Interviewer: What is the target, and where does the binder sit on it?

Designer: It is a bacterial protein of the D-alanyl-D-alanine carboxypeptidase family, possibly a single domain of it. A 72-residue minibinder sits against strands near the start of the target sequence and the loops and helices nearby. All structures and binding outcomes here are computed, not measured.

Interviewer: The target sequence is: MPVQRNARLLVLVGPAADDGKPVWLNPSAASAWRRMVAAAARDGISLLPISGYRSVARQARLIRRKLTAGQAIADILQLIAAPGCSEHHTGRAIDIGSPDDCELDEDFAKAAEFHWLKKHAVRFGYRMSYPRKNAHGIGYEPWHWCWHR

The starting binder is: MFSEEIREAIAKIIRAQERQGEVSPEDLMFLGLELYKLLKKDYGDNVELYLVINDDDSDLPNYIIIKLKRSR

The two are predicted to dock like this:
């Protein structure tokens, strides 16, 4: 029997609010996400999933599409992580939208959903990975939240 | 007892395996999600869907697990 790499176990956390495709998180991140969504809902806040787990190959395809559309590689990598460097590969990271903004842009920072997350997400283990002037030198991503033990 | 819709969804998966010898990861995802949605409608929070991805670098499953919890 061939040696198998460690299994990756992922849990469905719903259809993506933008395109309806399934969004997956690892089991611990999924449990925390569901509790956070429920808490937000009690406060009248709708946290909508947009993107979760992403393979390295899928990240590479995203970059190739942008290159084919004429974007320079240096510009692309200022905005999105290189293949193998994205927190989404771990199943812990989720891109979050609101009913009014599912575009994954800086306007999310104006939404009530973002302000709720800033105040409450840490209680569920979620932190914003790329705030303004982050130590990683990556652009501001108010939509990108990552679960930590 | 499963509904006719659920039984047909299960039968689609079985027929795909028999016909092809191996269901493609894309077809497994599609058929598994179809079955999950039907089960979710009937069983609510008592059904969970898991993907098992043994390949280090895939968005698509080697296995799908649909867990039905016992109701109390």
């Amino acid at each position: 029997m061939p040696v198998q790499r460690n299994a990756r176990l992922l849990v469905l956390v719903g259809p993506a609010a933008d395109d309806g495709k399934p969004v997956w998180l690892n089991p611990s991140a999924a449990s925390a996400w569901r509790r956070m969504v429920a808490a937000a809902a009690r406060d009248g806040i709708s946290l909508l999933p947009i993107s979760g787990y992403r393979s390295v190959a899928r990240q590479a395809r995203l970059i190739r599409r942008k290159l084919t559309a004429g974007q320079a590689i240096a510009d692309i990598l200022q905005l999105i992580a290189a293949p193998g460097c994205s927190e989404h590969h771990t199943g812990r990271a989720i891109d979050i939208g609101s009913p009014d903004d599912c575009e994954l842009d800086e306007d999310f920072a104006k939404a009530a959903e973002f302000h709720w997350l800033k105040k409450h997400a840490v209680r569920f283990g979620y932190r914003m990975s790329y705030p303004r002037k982050n130590a990683h030198g990556i652009g501001y991503e108010p939509w990108h939240w990552c679960w930590h033990r | 007892m499963f509904s006719e819709e659920i039984r047909e969804a299960i039968a689609k998966i079985i027929r795909a395996q028999e016909r092809q010898g191996e269901v493609s990861p894309e077809d497994l995802m599609f058929l598994g999600l179809e079955l999950y949605k039907l089960l979710k409608k009937d069983y609510g929070d008592n059904v969970e869907l898991y993907l098992v991805i043994n390949d280090d670098d895939s968005d698509l499953p080697n296995y799908i697990i649909i867990k039905l919890k016992r109701s109390r």

The first trial is L49H. In the binder's first strand, Leu49 rests against the target's Leu12 and Trp24. What does histidine do?

Designer: It is predicted to weaken binding greatly, and the variant cannot be placed reliably on the target. A polar ring probably suits this greasy patch poorly. The starting design remains the parent, the best design so far, on which the next edit is made.

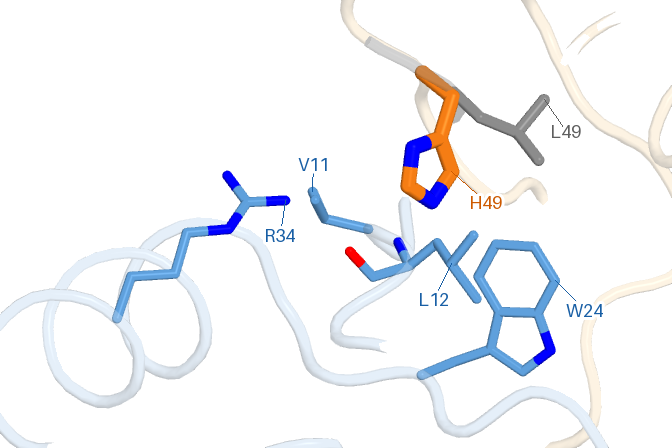
L49H is laid onto the parent's pose, with the old side chain gray, the new one orange, and target residues Val11, Leu12, Trp24 and Arg34 blue. Here and below, any dashes link polar atoms that lie close in one sampled model; the text goes by what most predictions agree on, which may be fewer bonds.

Interviewer: F30E changes the binder's second helix, where Phe30 has no steady contact with the target. How does it fare?

Designer: It ranks far better and becomes the parent. Glu30 forms a salt bridge with the target's Lys21 and leans on Pro22. The binder shifts, its Glu26 gaining contacts with target Ser55 and Arg58, and its Met29 backbone a hydrogen bond to target Trp24, while its Asp56 and Asp57 lose some contacts. The new charge pair plausibly favors a better seating of the whole helix.

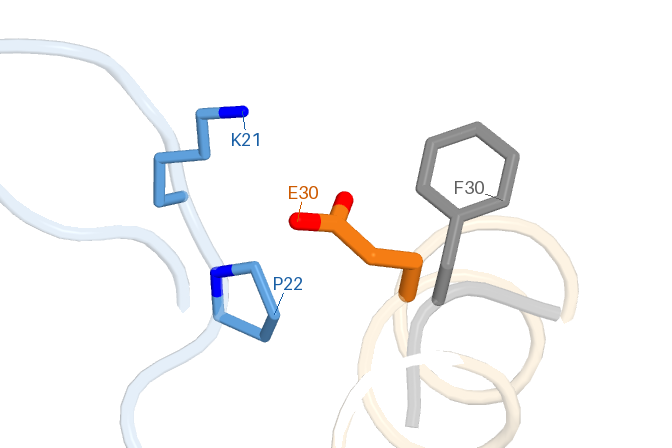
F30E is shown with target Lys21 and Pro22, the old binder laid onto the new pose.

Interviewer: The binder's loop residue Ile53 makes a backbone-to-backbone hydrogen bond with target Arg8 and nestles against Arg8, Leu10 and Tyr53. What about I53P?

Designer: That is expected to be a much weaker binder, and no dependable pose emerges. Proline lacks an amide hydrogen and restricts the backbone, either of which could disturb the pairing with Arg8.

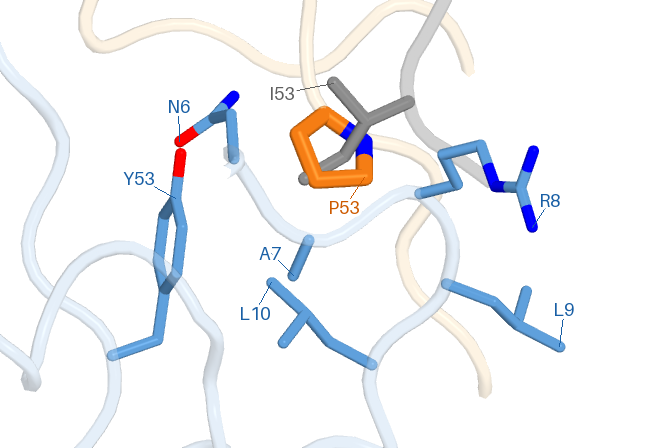
I53P appears among target Arg8, Leu10 and Tyr53.

Interviewer: And I53E, replacing the same isoleucine?

Designer: It ranks far worse than the parent. Glu53 keeps the backbone bond and hydrogen-bonds to target Tyr53, but loses touch with Leu10. The pose moves, costing binder Glu26 contacts with target Ser55 and Arg58. A new polar bond apparently cannot repay the lost hydrophobic packing.

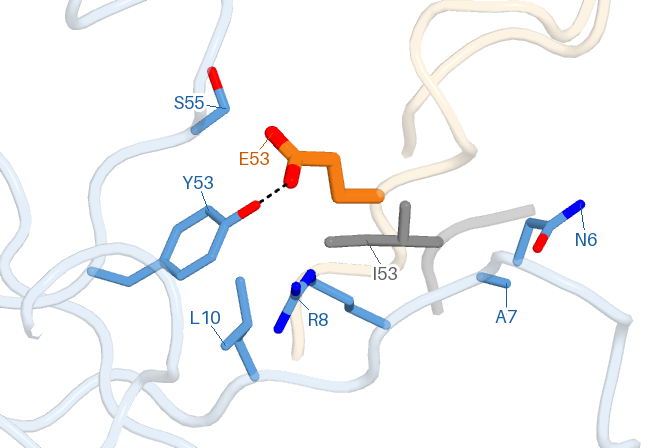
I53E is drawn with target Arg8, Leu10, Tyr53 and Ser55.

Interviewer: In the binder's second helix, Glu26 hydrogen-bonds to the backbone and side chain of target Ser55 and lies against Arg58. What happens with E26L?

Designer: Binding is predicted to diminish sharply, and the binder's placement becomes uncertain. Leucine's side chain cannot accept hydrogen bonds, so the edit likely removes a polar anchor.

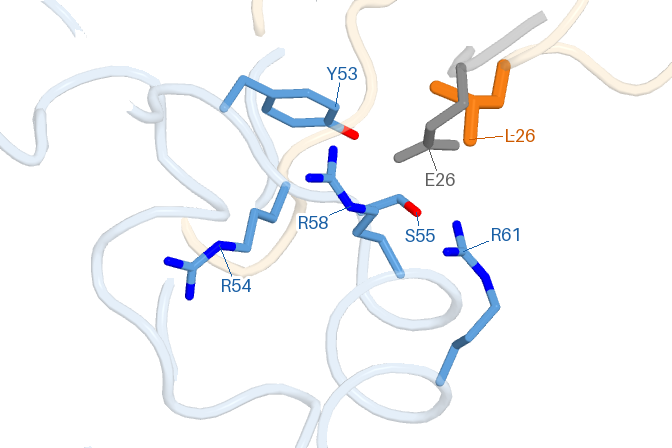
E26L is laid onto the parent's pose near target Ser55, Arg58 and Arg61.

Interviewer: Next door, binder Pro25 only grazes target Tyr53. How does P25V compare?

Designer: It is predicted to boost binding, so the parent now carries F30E and P25V. Val25 also just brushes Tyr53, and the contacts don't explain the gain.

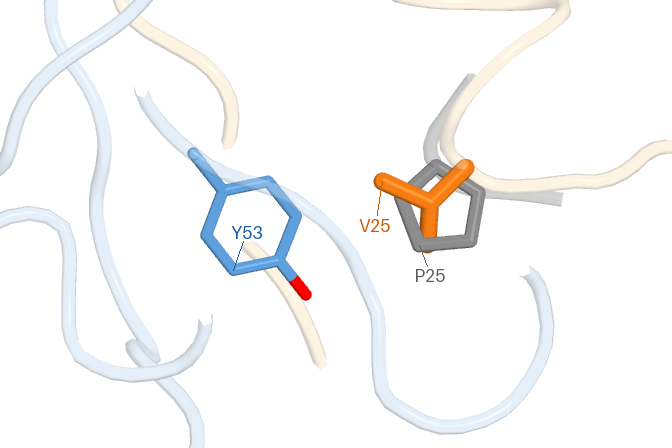
P25V is shown beside target Tyr53.

Interviewer: I53P comes up on this new parent, where Ile53 still meets target Arg8, Leu10 and Tyr53. What is the result?

Designer: It ranks far worse. Pro53 touches the same residues but lacks the backbone bond to Arg8. In a shifted pose, binder Asp59 reaches target Ser55 and Arg61, while binder Glu26 lets go of Ser55 and Arg58. This suggests that packing alone is not enough at position 53.

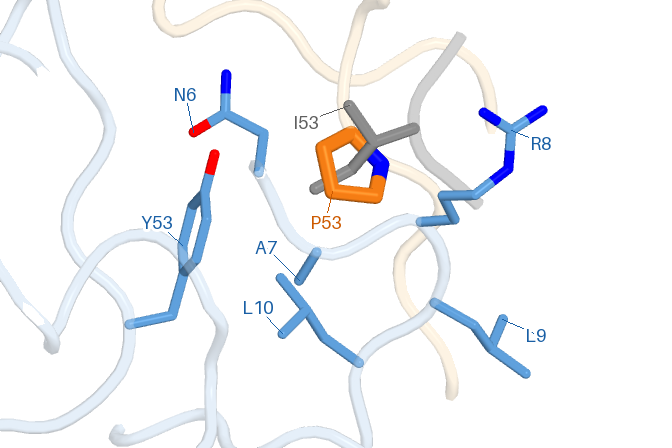
I53P is pictured with target Arg8, Leu9, Leu10 and Tyr53.

Interviewer: Met29, in the binder's second helix, lies against target Pro22, Trp24 and Tyr53, and its backbone hydrogen-bonds to Trp24. What does M29E do?

Designer: The edit is predicted to be very damaging. Glu29 touches and hydrogen-bonds to Trp24 but loses Pro22 and Tyr53, and binder Glu26 loses its hold on target Ser55 and Arg58. Placing a charge among these rings is probably costly.

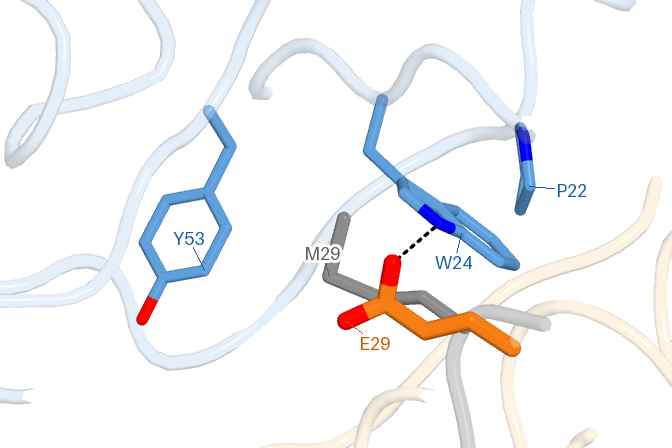
M29E is shown with target Pro22, Trp24 and Tyr53.

Interviewer: In the binder's first strand, Glu48 touches target Val11 and forms a salt bridge with Arg34. How about E48P?

Designer: It ranks worse. Pro48 has no steady target contact, and neighboring Leu49 stops packing against target Leu12 and Trp24. Both the lost charge and proline's poor fit in a strand may contribute.

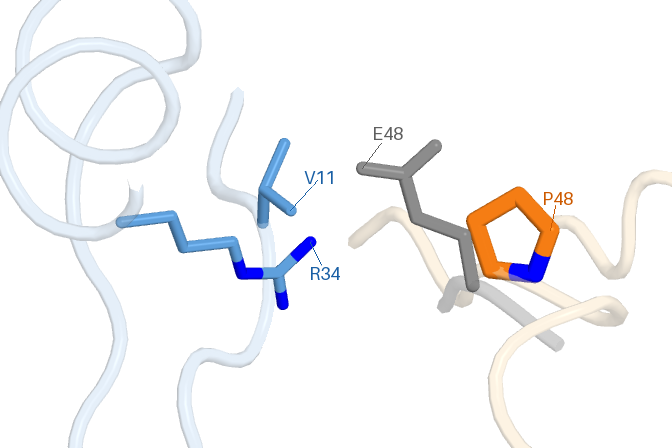
E48P appears beside target Val11 and Arg34.

Interviewer: D56P edits a binder loop, where Asp56 has no lasting contact with the target. What is predicted?

Designer: It is predicted to be tolerated, ranking about level, and the parent stays. Pro56 makes no steady contact either. Some contacts elsewhere drop out, including the salt bridge from binder Asp55 to target Arg8, but position 56 itself seems to contribute little.

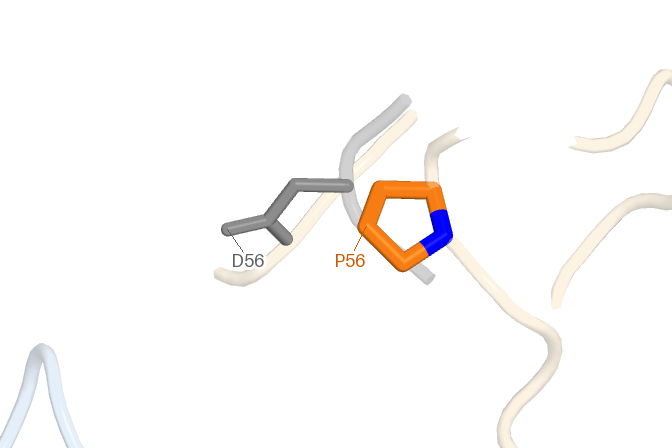
D56P is shown with no target residue close enough to draw.

Interviewer: Binder Leu49 pairs its backbone with target Leu12 in this parent, and its side chain meets Leu12 and Trp24. What does L49M change?

Designer: The ranking is essentially unchanged, and the edit is not kept. Met49 makes the same contacts. Set beside histidine, this suggests that the position needs a nonpolar chain, though not necessarily leucine.

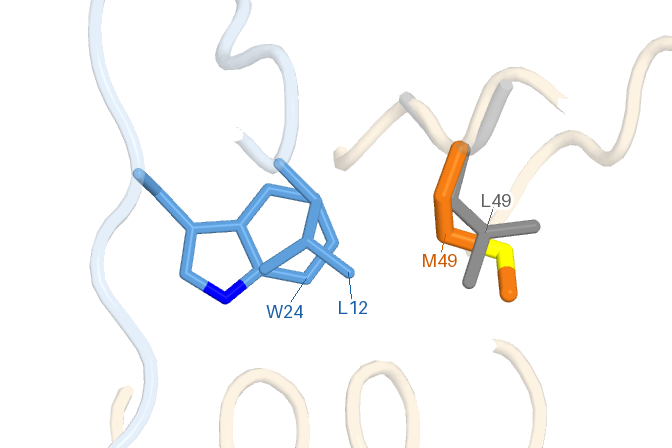
L49M is drawn against target Leu12 and Trp24.

Interviewer: Along that strand, binder Leu51 has a backbone hydrogen bond with target Leu10 and presses against Leu10 and Trp24. How does L51V do?

Designer: It is expected to be a weaker binder. Val51 keeps those contacts, and binder Glu30 gains packing with target Lys21, but the binder's Glu26 and Met29 lose some of their contacts. The shorter side chain may fill the space less well, unsettling the helix.

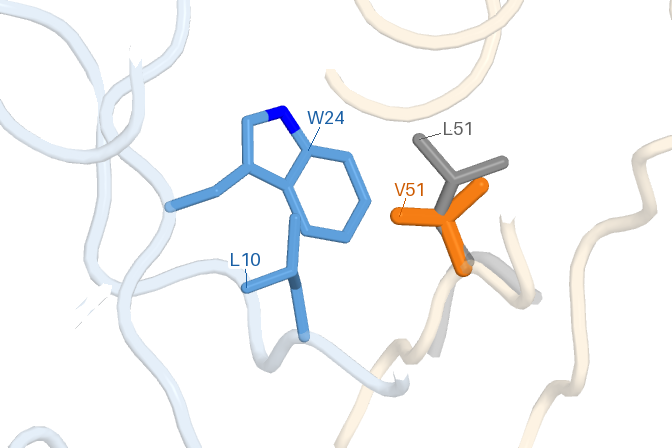
L51V is shown with target Leu10 and Trp24.

Interviewer: What about M29F, at the binder methionine that meets target Pro22, Trp24 and Tyr53?

Designer: It ranks far worse, with no trustworthy placement. Being hydrophobic is apparently not enough here, as a rigid ring may not fit where methionine can bend.

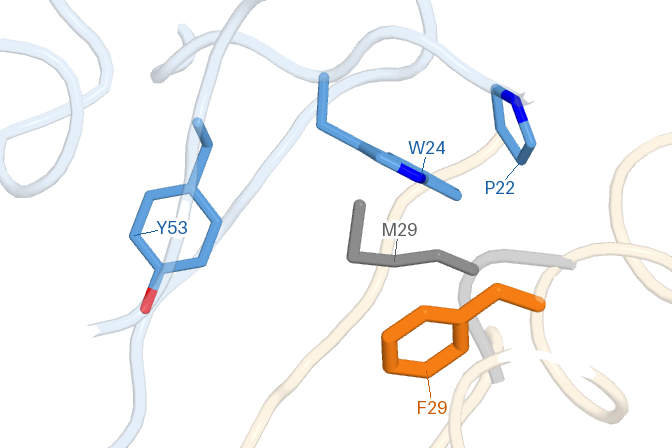
M29F appears among target Pro22, Trp24 and Tyr53.

Interviewer: The binder's loop residue Asp55 forms a salt bridge with target Arg8. What follows from D55E?

Designer: Predicted binding is about the same, so the parent stands. Glu55 gives up the bridge and only skims target Asn6. As with D56P, losing that bridge seems to cost little, perhaps because water competes well for charges in a loop.

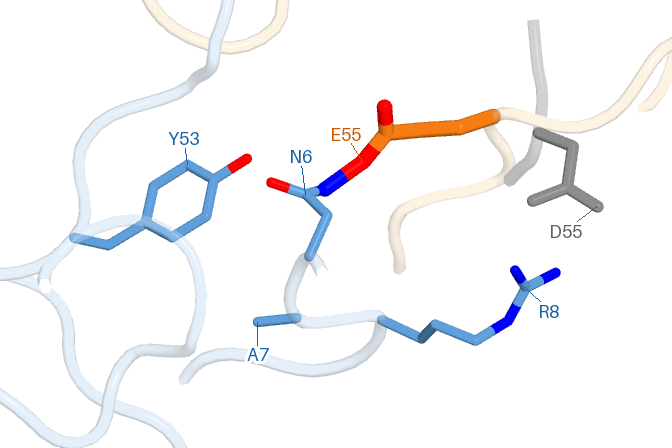
D55E is pictured near target Asn6, Ala7, Arg8 and Tyr53.

Interviewer: Leu33, in the binder's second helix, contacts target Leu12, Pro15 and Pro22. And L33V?

Designer: It is predicted to weaken binding greatly. Val33 keeps Leu12 and Pro22 but no longer reaches Pro15. Binder Met29 loses contacts too, and the bridge from binder Glu30 to target Lys21 disappears. Leucine's reach probably helps seat the helix, and valine is also less comfortable in helices.

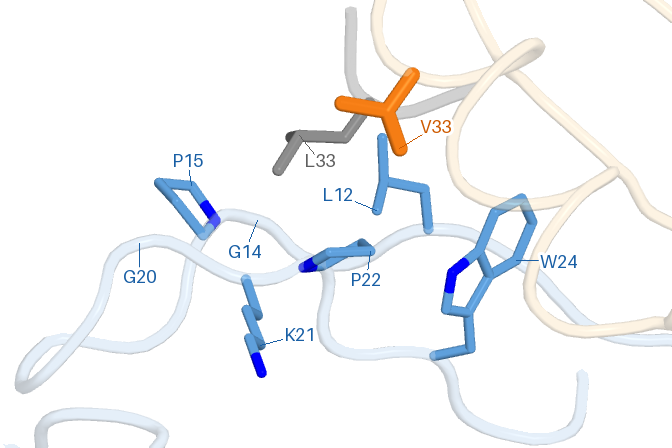
L33V is shown with target Leu12, Pro15, Lys21 and Pro22.

Interviewer: I53L replaces the binder isoleucine that sits against target Arg8, Leu10 and Tyr53. Where does it rank?

Designer: About level with the parent, which is retained. Leu53 preserves both the packing and the backbone bond to Arg8, so the exact branching seems unimportant.

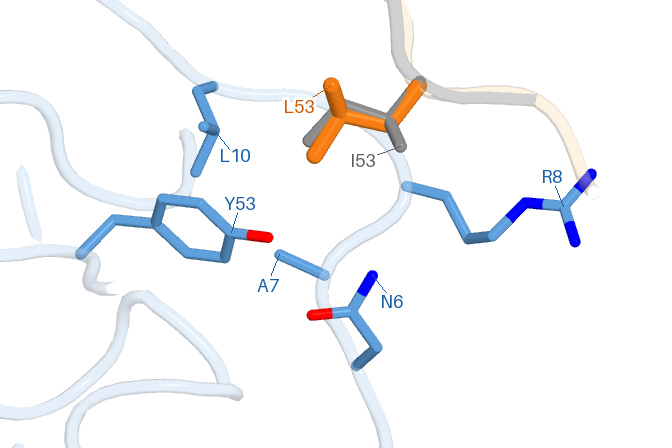
I53L is drawn with target Arg8, Leu10 and Tyr53.

Interviewer: How does M29Q fare, given binder Met29's contacts with target Pro22, Trp24 and Tyr53?

Designer: It is predicted to diminish binding. Gln29 still touches Pro22 and Trp24, but loses Tyr53 and the backbone bond to Trp24, and the binder's Glu26 and Glu48 also lose some contact. Together with glutamate and phenylalanine, this points to a need for a side chain that is both flexible and nonpolar.

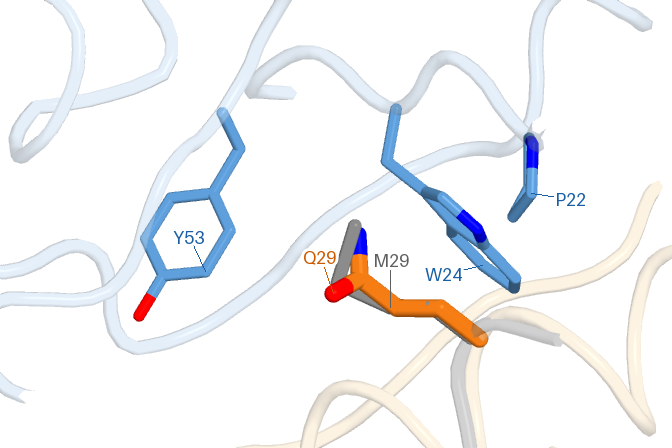
M29Q appears beside target Pro22, Trp24 and Tyr53.

Interviewer: I53E is now made on the parent carrying Val25, with Ile53 again meeting target Arg8, Leu10 and Tyr53. What happens?

Designer: It ranks worse. Glu53 keeps the backbone bond and adds a salt bridge to Arg8 and a hydrogen bond to Tyr53. Yet it loses Leu10, and the binder's Met29 and Leu49 shed contacts with target Trp24. The likely lesson is again that nonpolar packing matters more here than extra polar bonds.

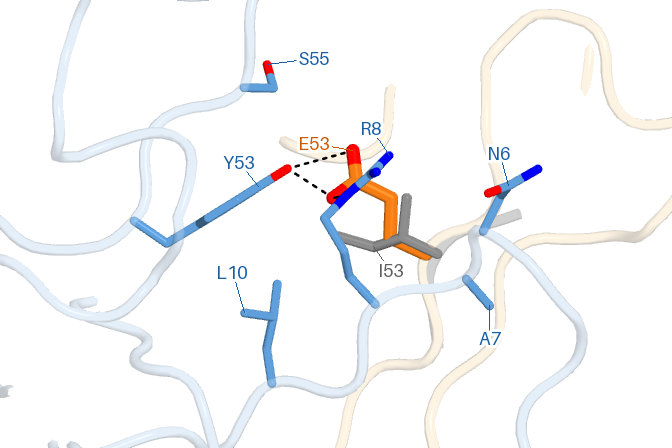
I53E is shown among target Arg8, Leu10, Tyr53 and Ser55.

Interviewer: And L51W, at the binder's strand leucine that rests on target Leu10 and Trp24?

Designer: That is predicted to be severely damaging, and the complex has no reliable arrangement. Tryptophan is probably too bulky. With valine apparently too small, leucine looks well matched to the space.

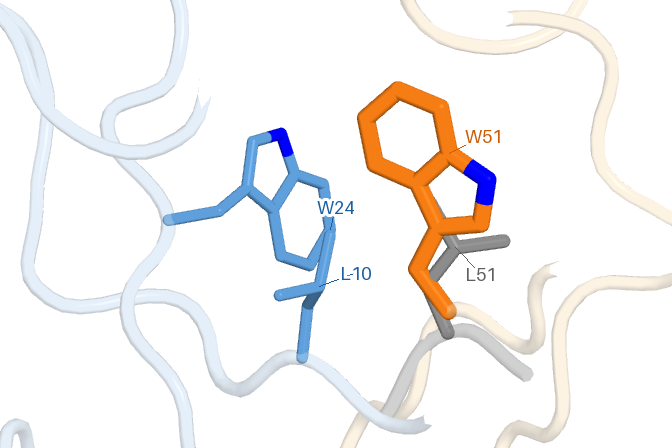
L51W is pictured with target Leu10 and Trp24.

Interviewer: Which design comes out best overall?

Designer: The one carrying P25V and F30E. It ranks far better than the start, and its interface is predicted with confidence. Its sequence is: MFSEEIREAIAKIIRAQERQGEVSVEDLMELGLELYKLLKKDYGDNVELYLVINDDDSDLPNYIIIKLKRSR

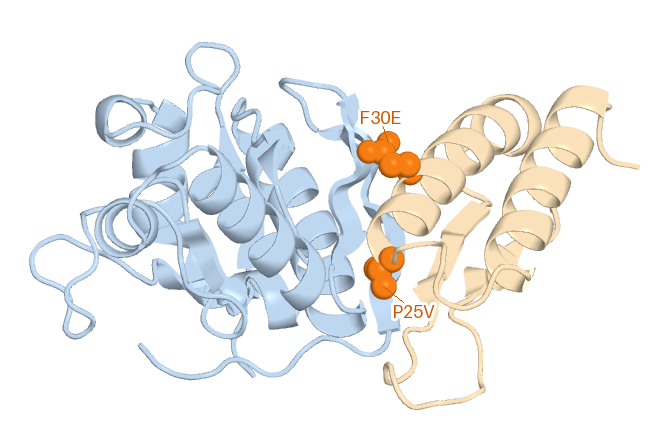
The whole final complex has the target in pale blue, the binder in pale orange, and the side chains changed by P25V and F30E as orange spheres.

Interviewer: So what does this target want from a binder?

Designer: The predictions favor a strand and adjoining loop that pair backbones with the target, joining binder positions 49, 51 and 53 to target Leu12, Leu10 and Arg8. These positions do best with medium-sized nonpolar side chains: leucine or methionine at 49, leucine at 51, and isoleucine or leucine at 53. From the binder's helix, a flexible Met29 and a full-length Leu33 cover the target's hydrophobic surface around Pro22 and Trp24.

Around that core, the predictions favor binder glutamates with partners on the target: Glu30 with Lys21, Glu48 with Arg34, and Glu26 with Ser55, Arg58 and Arg61. Valine is preferred to proline at binder position 25, for unclear reasons, while positions 55 and 56 tolerate the edits tried. What the predictions argue against is putting polar or charged groups in the core, crowding it with large rings, shortening its leucines to valine, removing the glutamate anchors, or placing proline along the stretch that pairs with the target.